The target is a glyoxalase from Actinomycetota.

Target sequence: MTVTHALASLVVTDLARAEDWYAALLGRAPDARPMAGLLEWHLDSGGVQVFTEPDRAGRSGVTLAVDDLDALAATLTAAGVEHGGPTRATSSRLLQLSDPDGNRVVLTGP

Starting minibinder sequence: MLEIRGYKVEVLDVIPLDEGWTGIVGEATKGDKTYEFQILAKSGKPVENQQWYGDKEMTDEEFSDFLEMLFEVSEELKERFVN

Here is the predicted structure of the unmutated complex.
């Protein structure tokens, strides 16, 4: 058996709300909806699964690499997604977000 | 086993994936807090798209420290398991 992909799991309480939030962040609708209660976005190095499980919501996190943090920040501001803007870290800049359930989503880039 | 920034880090699995990617699953423990994490790494690419899950919330200060550990550990594990 060969494993083909790995997906980051982000657990939420309200799938429709999360769908809107992650579509705004990722700039597109989910790439797949494999079953009820589960959304997927597929990225170069893997992907993101968003699914409902209220007792585990808000305890996951992911880093995602982007090529233009300033452009992403501007897009998020225009979409009404709250953020504090890019900050400098040791080897890159970070844009730190929390989704509506408190999962931490960290964007990294130049 | 690694120790980075006060975390004890153990590799749980190394998983070959398509197109030369490697998934590395680990566990990082500091005090009573434990985080399972995964990184995706490929030769010639920066380590990106780390993910984690923990059973306890982190303060912002703890999270900042956790992120520094995660970035350091990710580079170390790439060096060990990815050419």
């Amino acid at each position: 058996m060969t494993v083909t992909h790995a997906l980051a799991s982000l657990v939420v309480t309200d799938l429709a709300r999360a769908e809107d939030w992650y579509a705004a962040l990722l700039g597109r609708a989910p790439d797949a909806r494999p079953m009820a209660g589960l959304l997927e976005w597929h990225l170069d190095s893997g992907g993101v699964q968003v699914f409902t499980e209220p007792d585990r919501a808000g305890r996951s996190g992911v880093t995602l690499a982007v090529d233009d943090l300033d452009a992403l920040a501007a897009t998020l501001t225009a979409a009404g997604v709250e953020h504090g803007g890019p900050t400098r870290a040791t080897s890159s800049r970070l844009l730190q977000l929390s989704d509506p359930d408190g999962n931490r989503v960290v964007l990294t880039g130049p | 086993m690694l120790e980075i920034r006060g975390y004890k880090v153990e590799v749980l699995d190394v998983i070959p994936l398509d197109e030369g990617w490697t998934g590395i699953v680990g566990e990082a423990t500091k005090g009573d807090k434990t985080y399972e994490f995964q990184i995706l790494a490929k030769s010639g690419k920066p380590v990106e798209n780390q993910q984690w899950y923990g059973d306890k919330e982190m303060t912002d200060e703890e999270f900042s420290d956790f992120l520094e550990m995660l970035f350091e550990v990710s580079e170390e594990l790439k060096e060990r398991f990815v050419n």

Every structure and outcome here reflects how a prediction model sees the interface, and none is a laboratory measurement.

Step 1 applies N49->F/Q51->I/E68->T to the starting binder, the initial reference. Predicted binding is far weaker. The original residues hydrogen-bond to the target: N49 to S45 and T63, Q51 to the backbone of A8 and S9, and E68 to T90. Phenylalanine and isoleucine side chains cannot form such bonds, but the variant has no reliable placement, so the cause is uncertain.

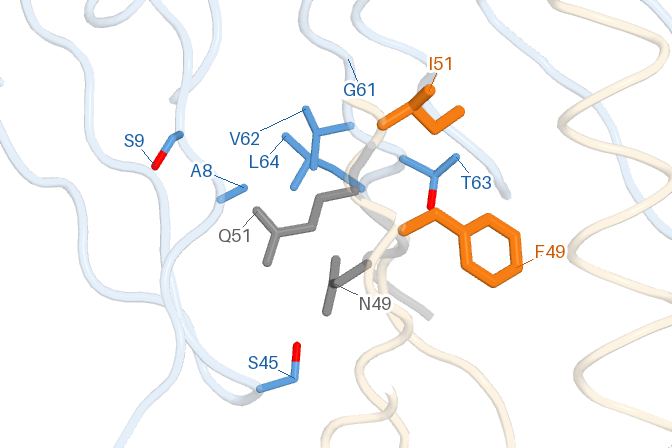
N49->F/Q51->I is laid onto the reference pose near target A8, S9, S45 and T63, with old side chains gray, new ones orange and target residues blue. Each close-up shows one of several predicted models, with close polar atoms joined by dashes; the text goes by what most predictions agree on, which may be fewer bonds.

Step 2, D18->S/Q51->L/L67->N, scores far below the reference. Binder D18 originally rests against target T4, and helix residue L67 against target V106. No dependable pose emerges, although putting polar asparagine opposite a valine and removing the Q51 amide are both plausible costs.

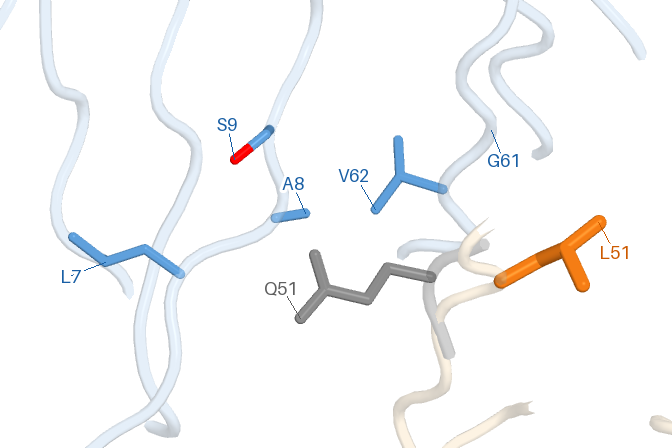
Q51->L is shown beside target A8, S9 and V62.

Step 3 introduces G54->A/L67->M/F71->Y, which is predicted to impair binding severely. In the reference, G54 pairs its backbone with target R59, while L67 and F71 meet target V106 and L94. Those nonpolar partners may accommodate a longer chain or an added hydroxyl poorly, but the modelled complex is too uncertain to tell.

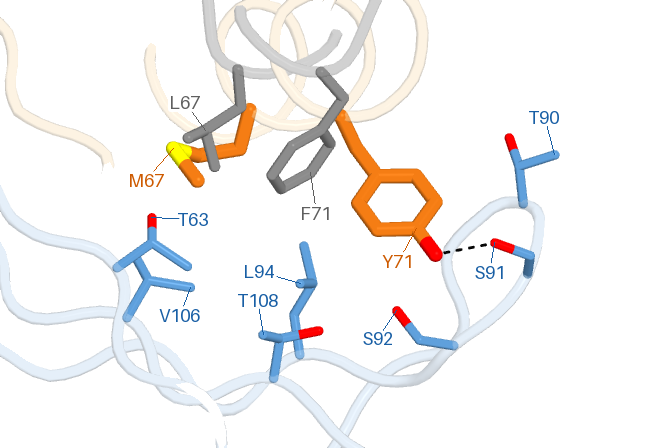
L67->M/F71->Y appears with target T90, L94, V106 and T108.

With N49->I/Q50->R/W52->F in step 4, the modelled interaction gets stronger. I49 gives up the asparagine's hydrogen bonds and instead packs against target S45, G46 and L64. R50 retains the bonds to target T63 and also lies against it, while the smaller F52 leaves T63 but stays on target G61 and V62. Nearby, binder E48 gains a backbone bond to target A65, and binder Y53 a hydrogen bond to target R59.

The binder strand thus seems to fit better along the target strand, perhaps helped by isoleucine's preference for extended backbones. No single replacement can be credited, and all three enter the new reference.

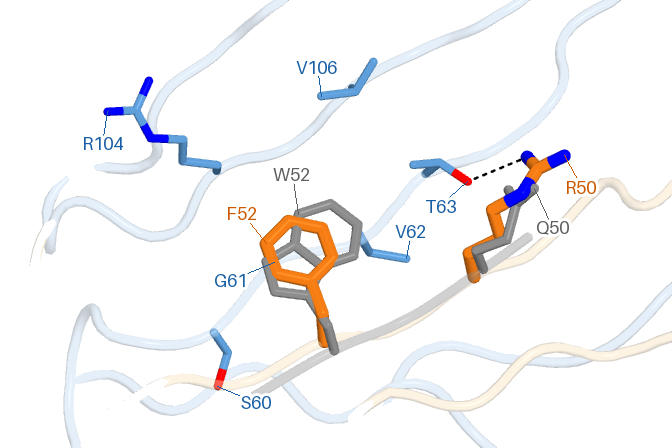
Q50->R/W52->F is drawn alongside target G61, V62, T63 and R104.

Step 5, F52->M/F63->Y, is far inferior by the score. It removes the ring lying on target G61 and V62 and adds a hydroxyl to the ring lying on target R104 and V106. Either could disturb close packing, though the variant cannot be positioned with confidence.

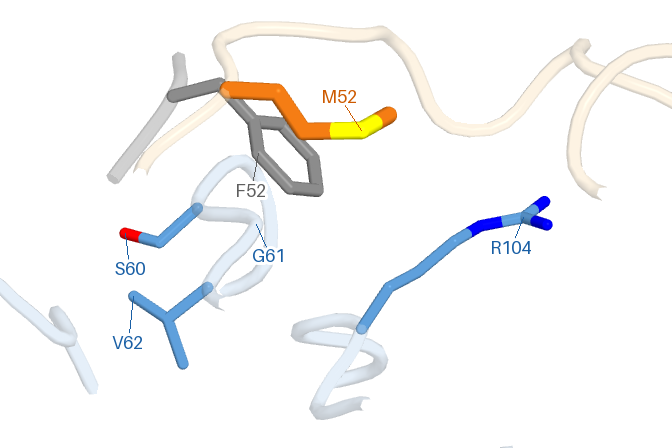
F52->M is shown with target S60, G61, V62 and R104.

In step 6, Q51->S/D55->N/E57->P is predicted to improve binding. In the current reference Q51 merely packs against target A8, and the smaller serine does the same. N55 forfeits a salt bridge to target R59, and position 57 has no persistent contact before or after. Elsewhere, binder D18 pairs its backbone with target T4, F52 reaches target S60, and G54 adds a backbone bond to target R59. A compact serine and a loop stiffened by proline may help the binder settle, but their effects are not separated. This variant becomes the reference.

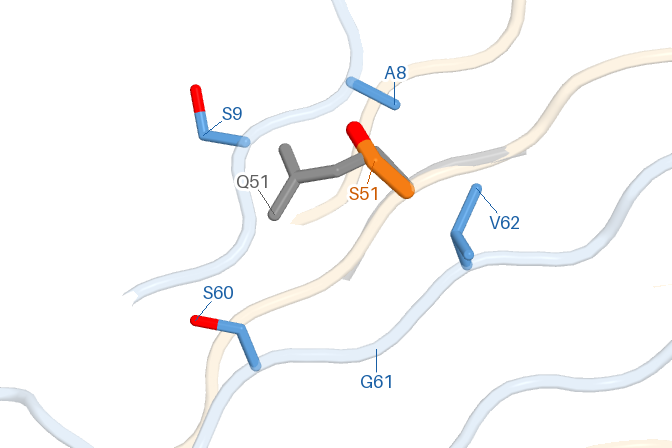
Q51->S appears among target A8, S9, G61 and V62.

Step 7 makes E48->K/F52->W/L67->G, and predicted binding is much weaker. K48 keeps its backbone bond to target A65 but shifts its packing to S45. W52 lacks the phenylalanine's contacts with target S60 and R104, and G67 has no side chain to cover target V106. Binder R50 also loses hydrogen bonds to target T63, suggesting that both strand and helix loosen.

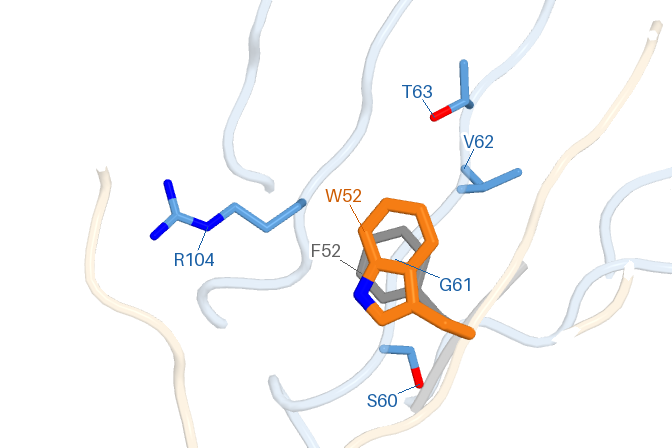
F52->W is drawn with target S60, G61, V62 and R104.

Step 8, G23->A/G54->S, scores above the reference. A23 only grazes target A6, and S54 makes the same backbone bonds to target R59 as glycine did, so the contacts do not explain the gain. Both positions lie in strands, where replacing flexible glycine may steady the fold. Both replacements are carried forward.

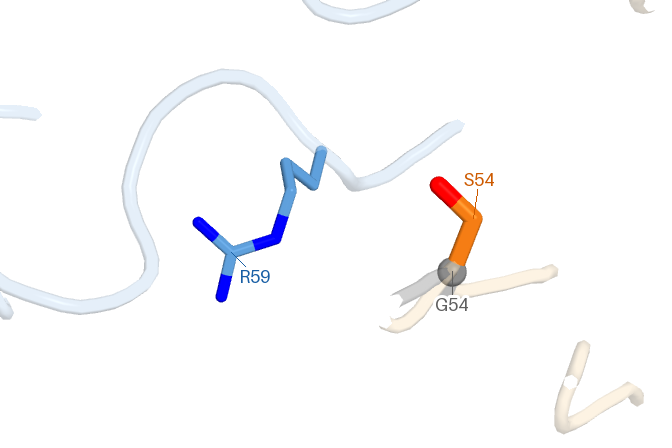
G54->S is shown next to target R59.

After E48->D/R50->T in step 9, the modelled interaction gets much weaker. The shorter D48 bonds to target S45 and abandons A65. T50 preserves backbone pairing with target T63 but lacks arginine's side-chain bond, and binder I49 loses touch with target S45. This end of the paired strand appears to fray.

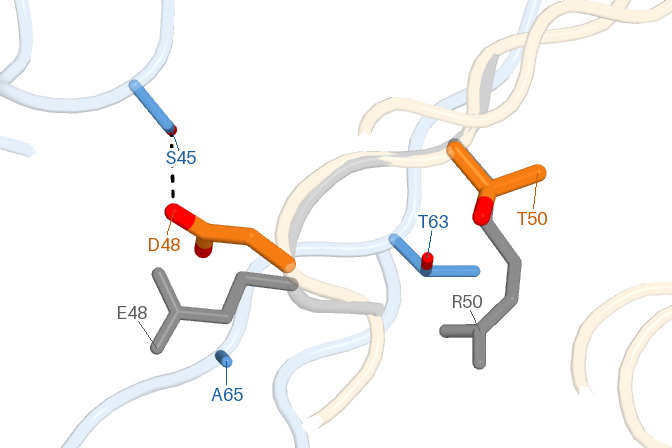
E48->D/R50->T appears beside target S45, T63 and A65.

Step 10 tests I15->F/S51->Q/F71->N, which is greatly inferior by the score. F15 still touches target V3, and Q51 adds a bond to the backbone of target S9. However, N71 loses the ring's contacts with target L94 and T108, and binder I49 comes away from target S45 and G46. The new hydrogen bond apparently cannot repay the lost packing.

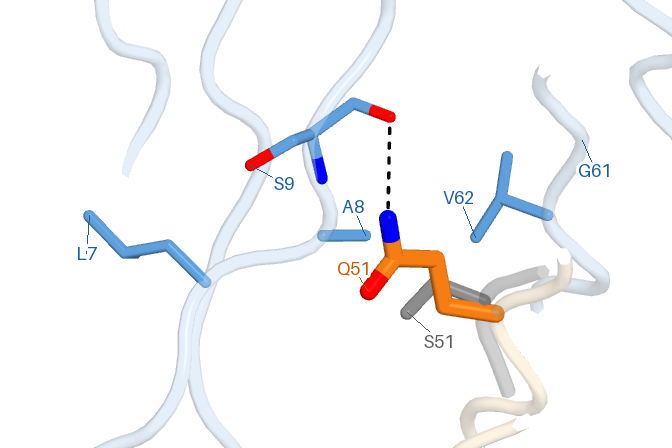
S51->Q is drawn near target L7, A8 and S9.

For E48->W/N55->E/F63->Y in step 11, predicted binding is far weaker. W48 reaches target L43 and the E55 backbone bonds to target R59, but Y63 no longer touches target V106. Binder D18 also loses its pairing with target T4, and I49 its contact with target S45. F63->Y was present in step 5 too, hinting that a hydroxyl is unwelcome here, though neither step isolates it.

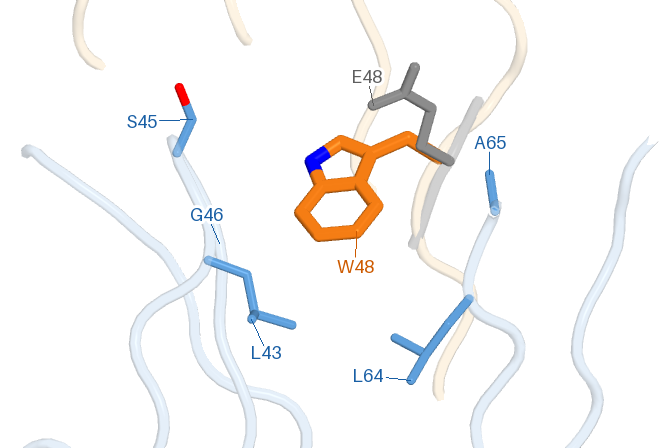
E48->W is shown with target L43, S45 and A65.

Step 12, E48->M/D60->W/L67->M, is predicted to impair binding greatly. In the reference, binder D60 forms a salt bridge with target R104, which a bulky, neutral tryptophan cannot reproduce. That is a reasonable suspect, but without a trustworthy pose, changed packing at target A65 or V106 cannot be excluded.

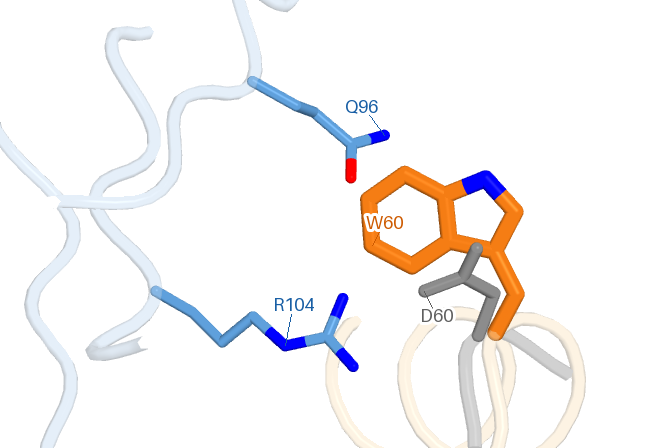
D60->W is laid onto the reference pose beside target Q96 and R104.

In step 13, L17->P/R50->K scores far below the reference. Binder L17 normally lies along target V3, T4 and H5, and proline, lacking a backbone NH, could distort its strand. Lysine keeps arginine's charge but may not reproduce its bonding to target T63. Both ideas remain tentative because no clear binding arrangement is found.

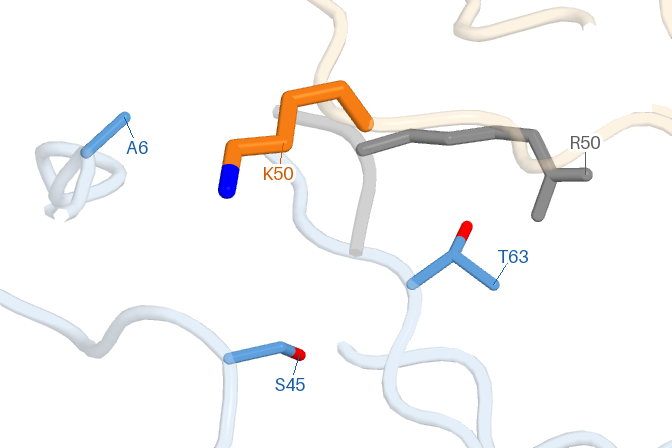
R50->K appears with target A6, S45 and T63.

Step 14 combines R50->I/S54->R/L67->M, and the modelled interaction gets far weaker. I50 touches target A8 and loses all bonding to T63. R54 finds backbone partners in target G58 and G102 but brings its positive charge close to target R104, while M67 leaves target V106. Broken strand pairing, repulsion and lost packing may each contribute.

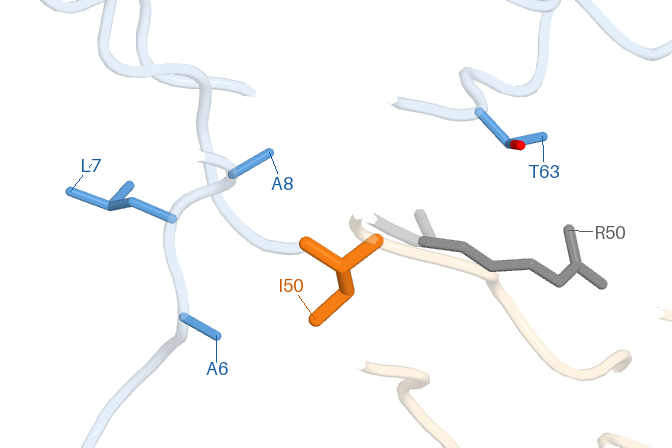
R50->I is drawn among target A6, L7, A8 and T63.

Step 15, E48->Q/F52->Y/Y53->F, leaves predicted binding about the same. Q48 and Y52 maintain backbone pairing with target A65 and G61, although Y52 trades target V62 and R104 for S60. F53 loses the hydrogen bond to target R59 yet still lies against R56 and R59. Preserving the pairing and similarly sized rings may be enough here. The reference is retained.

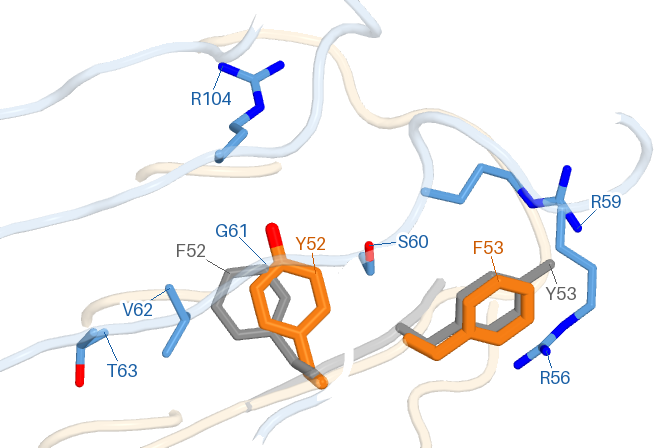
F52->Y/Y53->F is shown beside target R56, R59, S60 and G61.

With S54->T/F71->L in step 16, predicted binding is weaker. T54 remains paired with target R59 but lacks serine's additional backbone bond, and L71 reaches target L94 without extending to T108. Binder L17 and D18 also lose contacts along target V3 to H5, suggesting that the binder shifts as a whole. Neither replacement is kept.

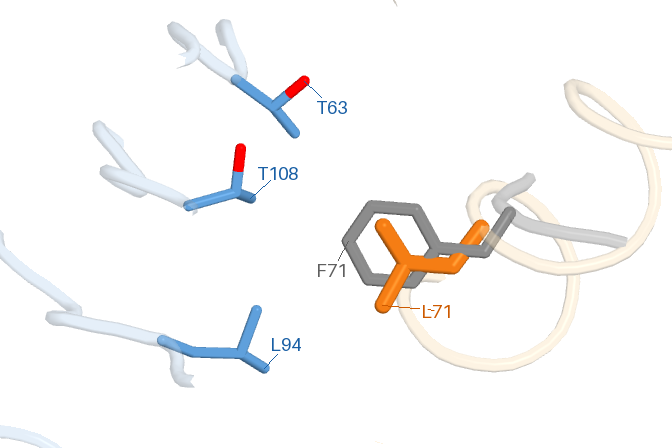
F71->L appears with target T63, L94 and T108.

The best design is therefore the reference from step 8. It carries G23->A/N49->I/Q50->R/Q51->S/W52->F/G54->S/D55->N/E57->P, scores far above the starting binder and has a confidently predicted interface.

Final sequence: MLEIRGYKVEVLDVIPLDEGWTAIVGEATKGDKTYEFQILAKSGKPVEIRSFYSNKPMTDEEFSDFLEMLFEVSEELKERFVN

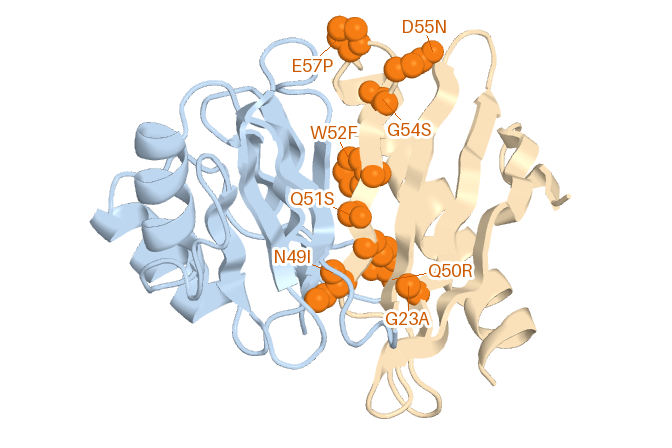
The whole final complex shows the target in pale blue, the binder in pale orange and side chains differing from the start as orange spheres.

The predictions favor a binder whose residues 48 to 54 run along the target's strand, with backbone bonds to target A65, T63, G61 and R59. The preferred combination has a branched nonpolar residue at 49, arginine at 50, a small residue at 51, single aromatic rings at 52 and 53, and serine at 54. Beside this strand, binder L17 and D18 hold the target's N-terminal segment. The binder helix supplies acidic D60 for target R104, and nonpolar F63, L67 and F71 for the surface around target V106, L94 and T108.

Because replacements came in groups, the cautions are inferences. The predictions argue against replacing binder R50, putting proline at 17, removing the charge at 60, placing positive charge near target R104, or making the helix's nonpolar residues smaller or more polar. They favor keeping strand pairing and close packing, including binder I49 against target S45, over gaining new contacts at their expense.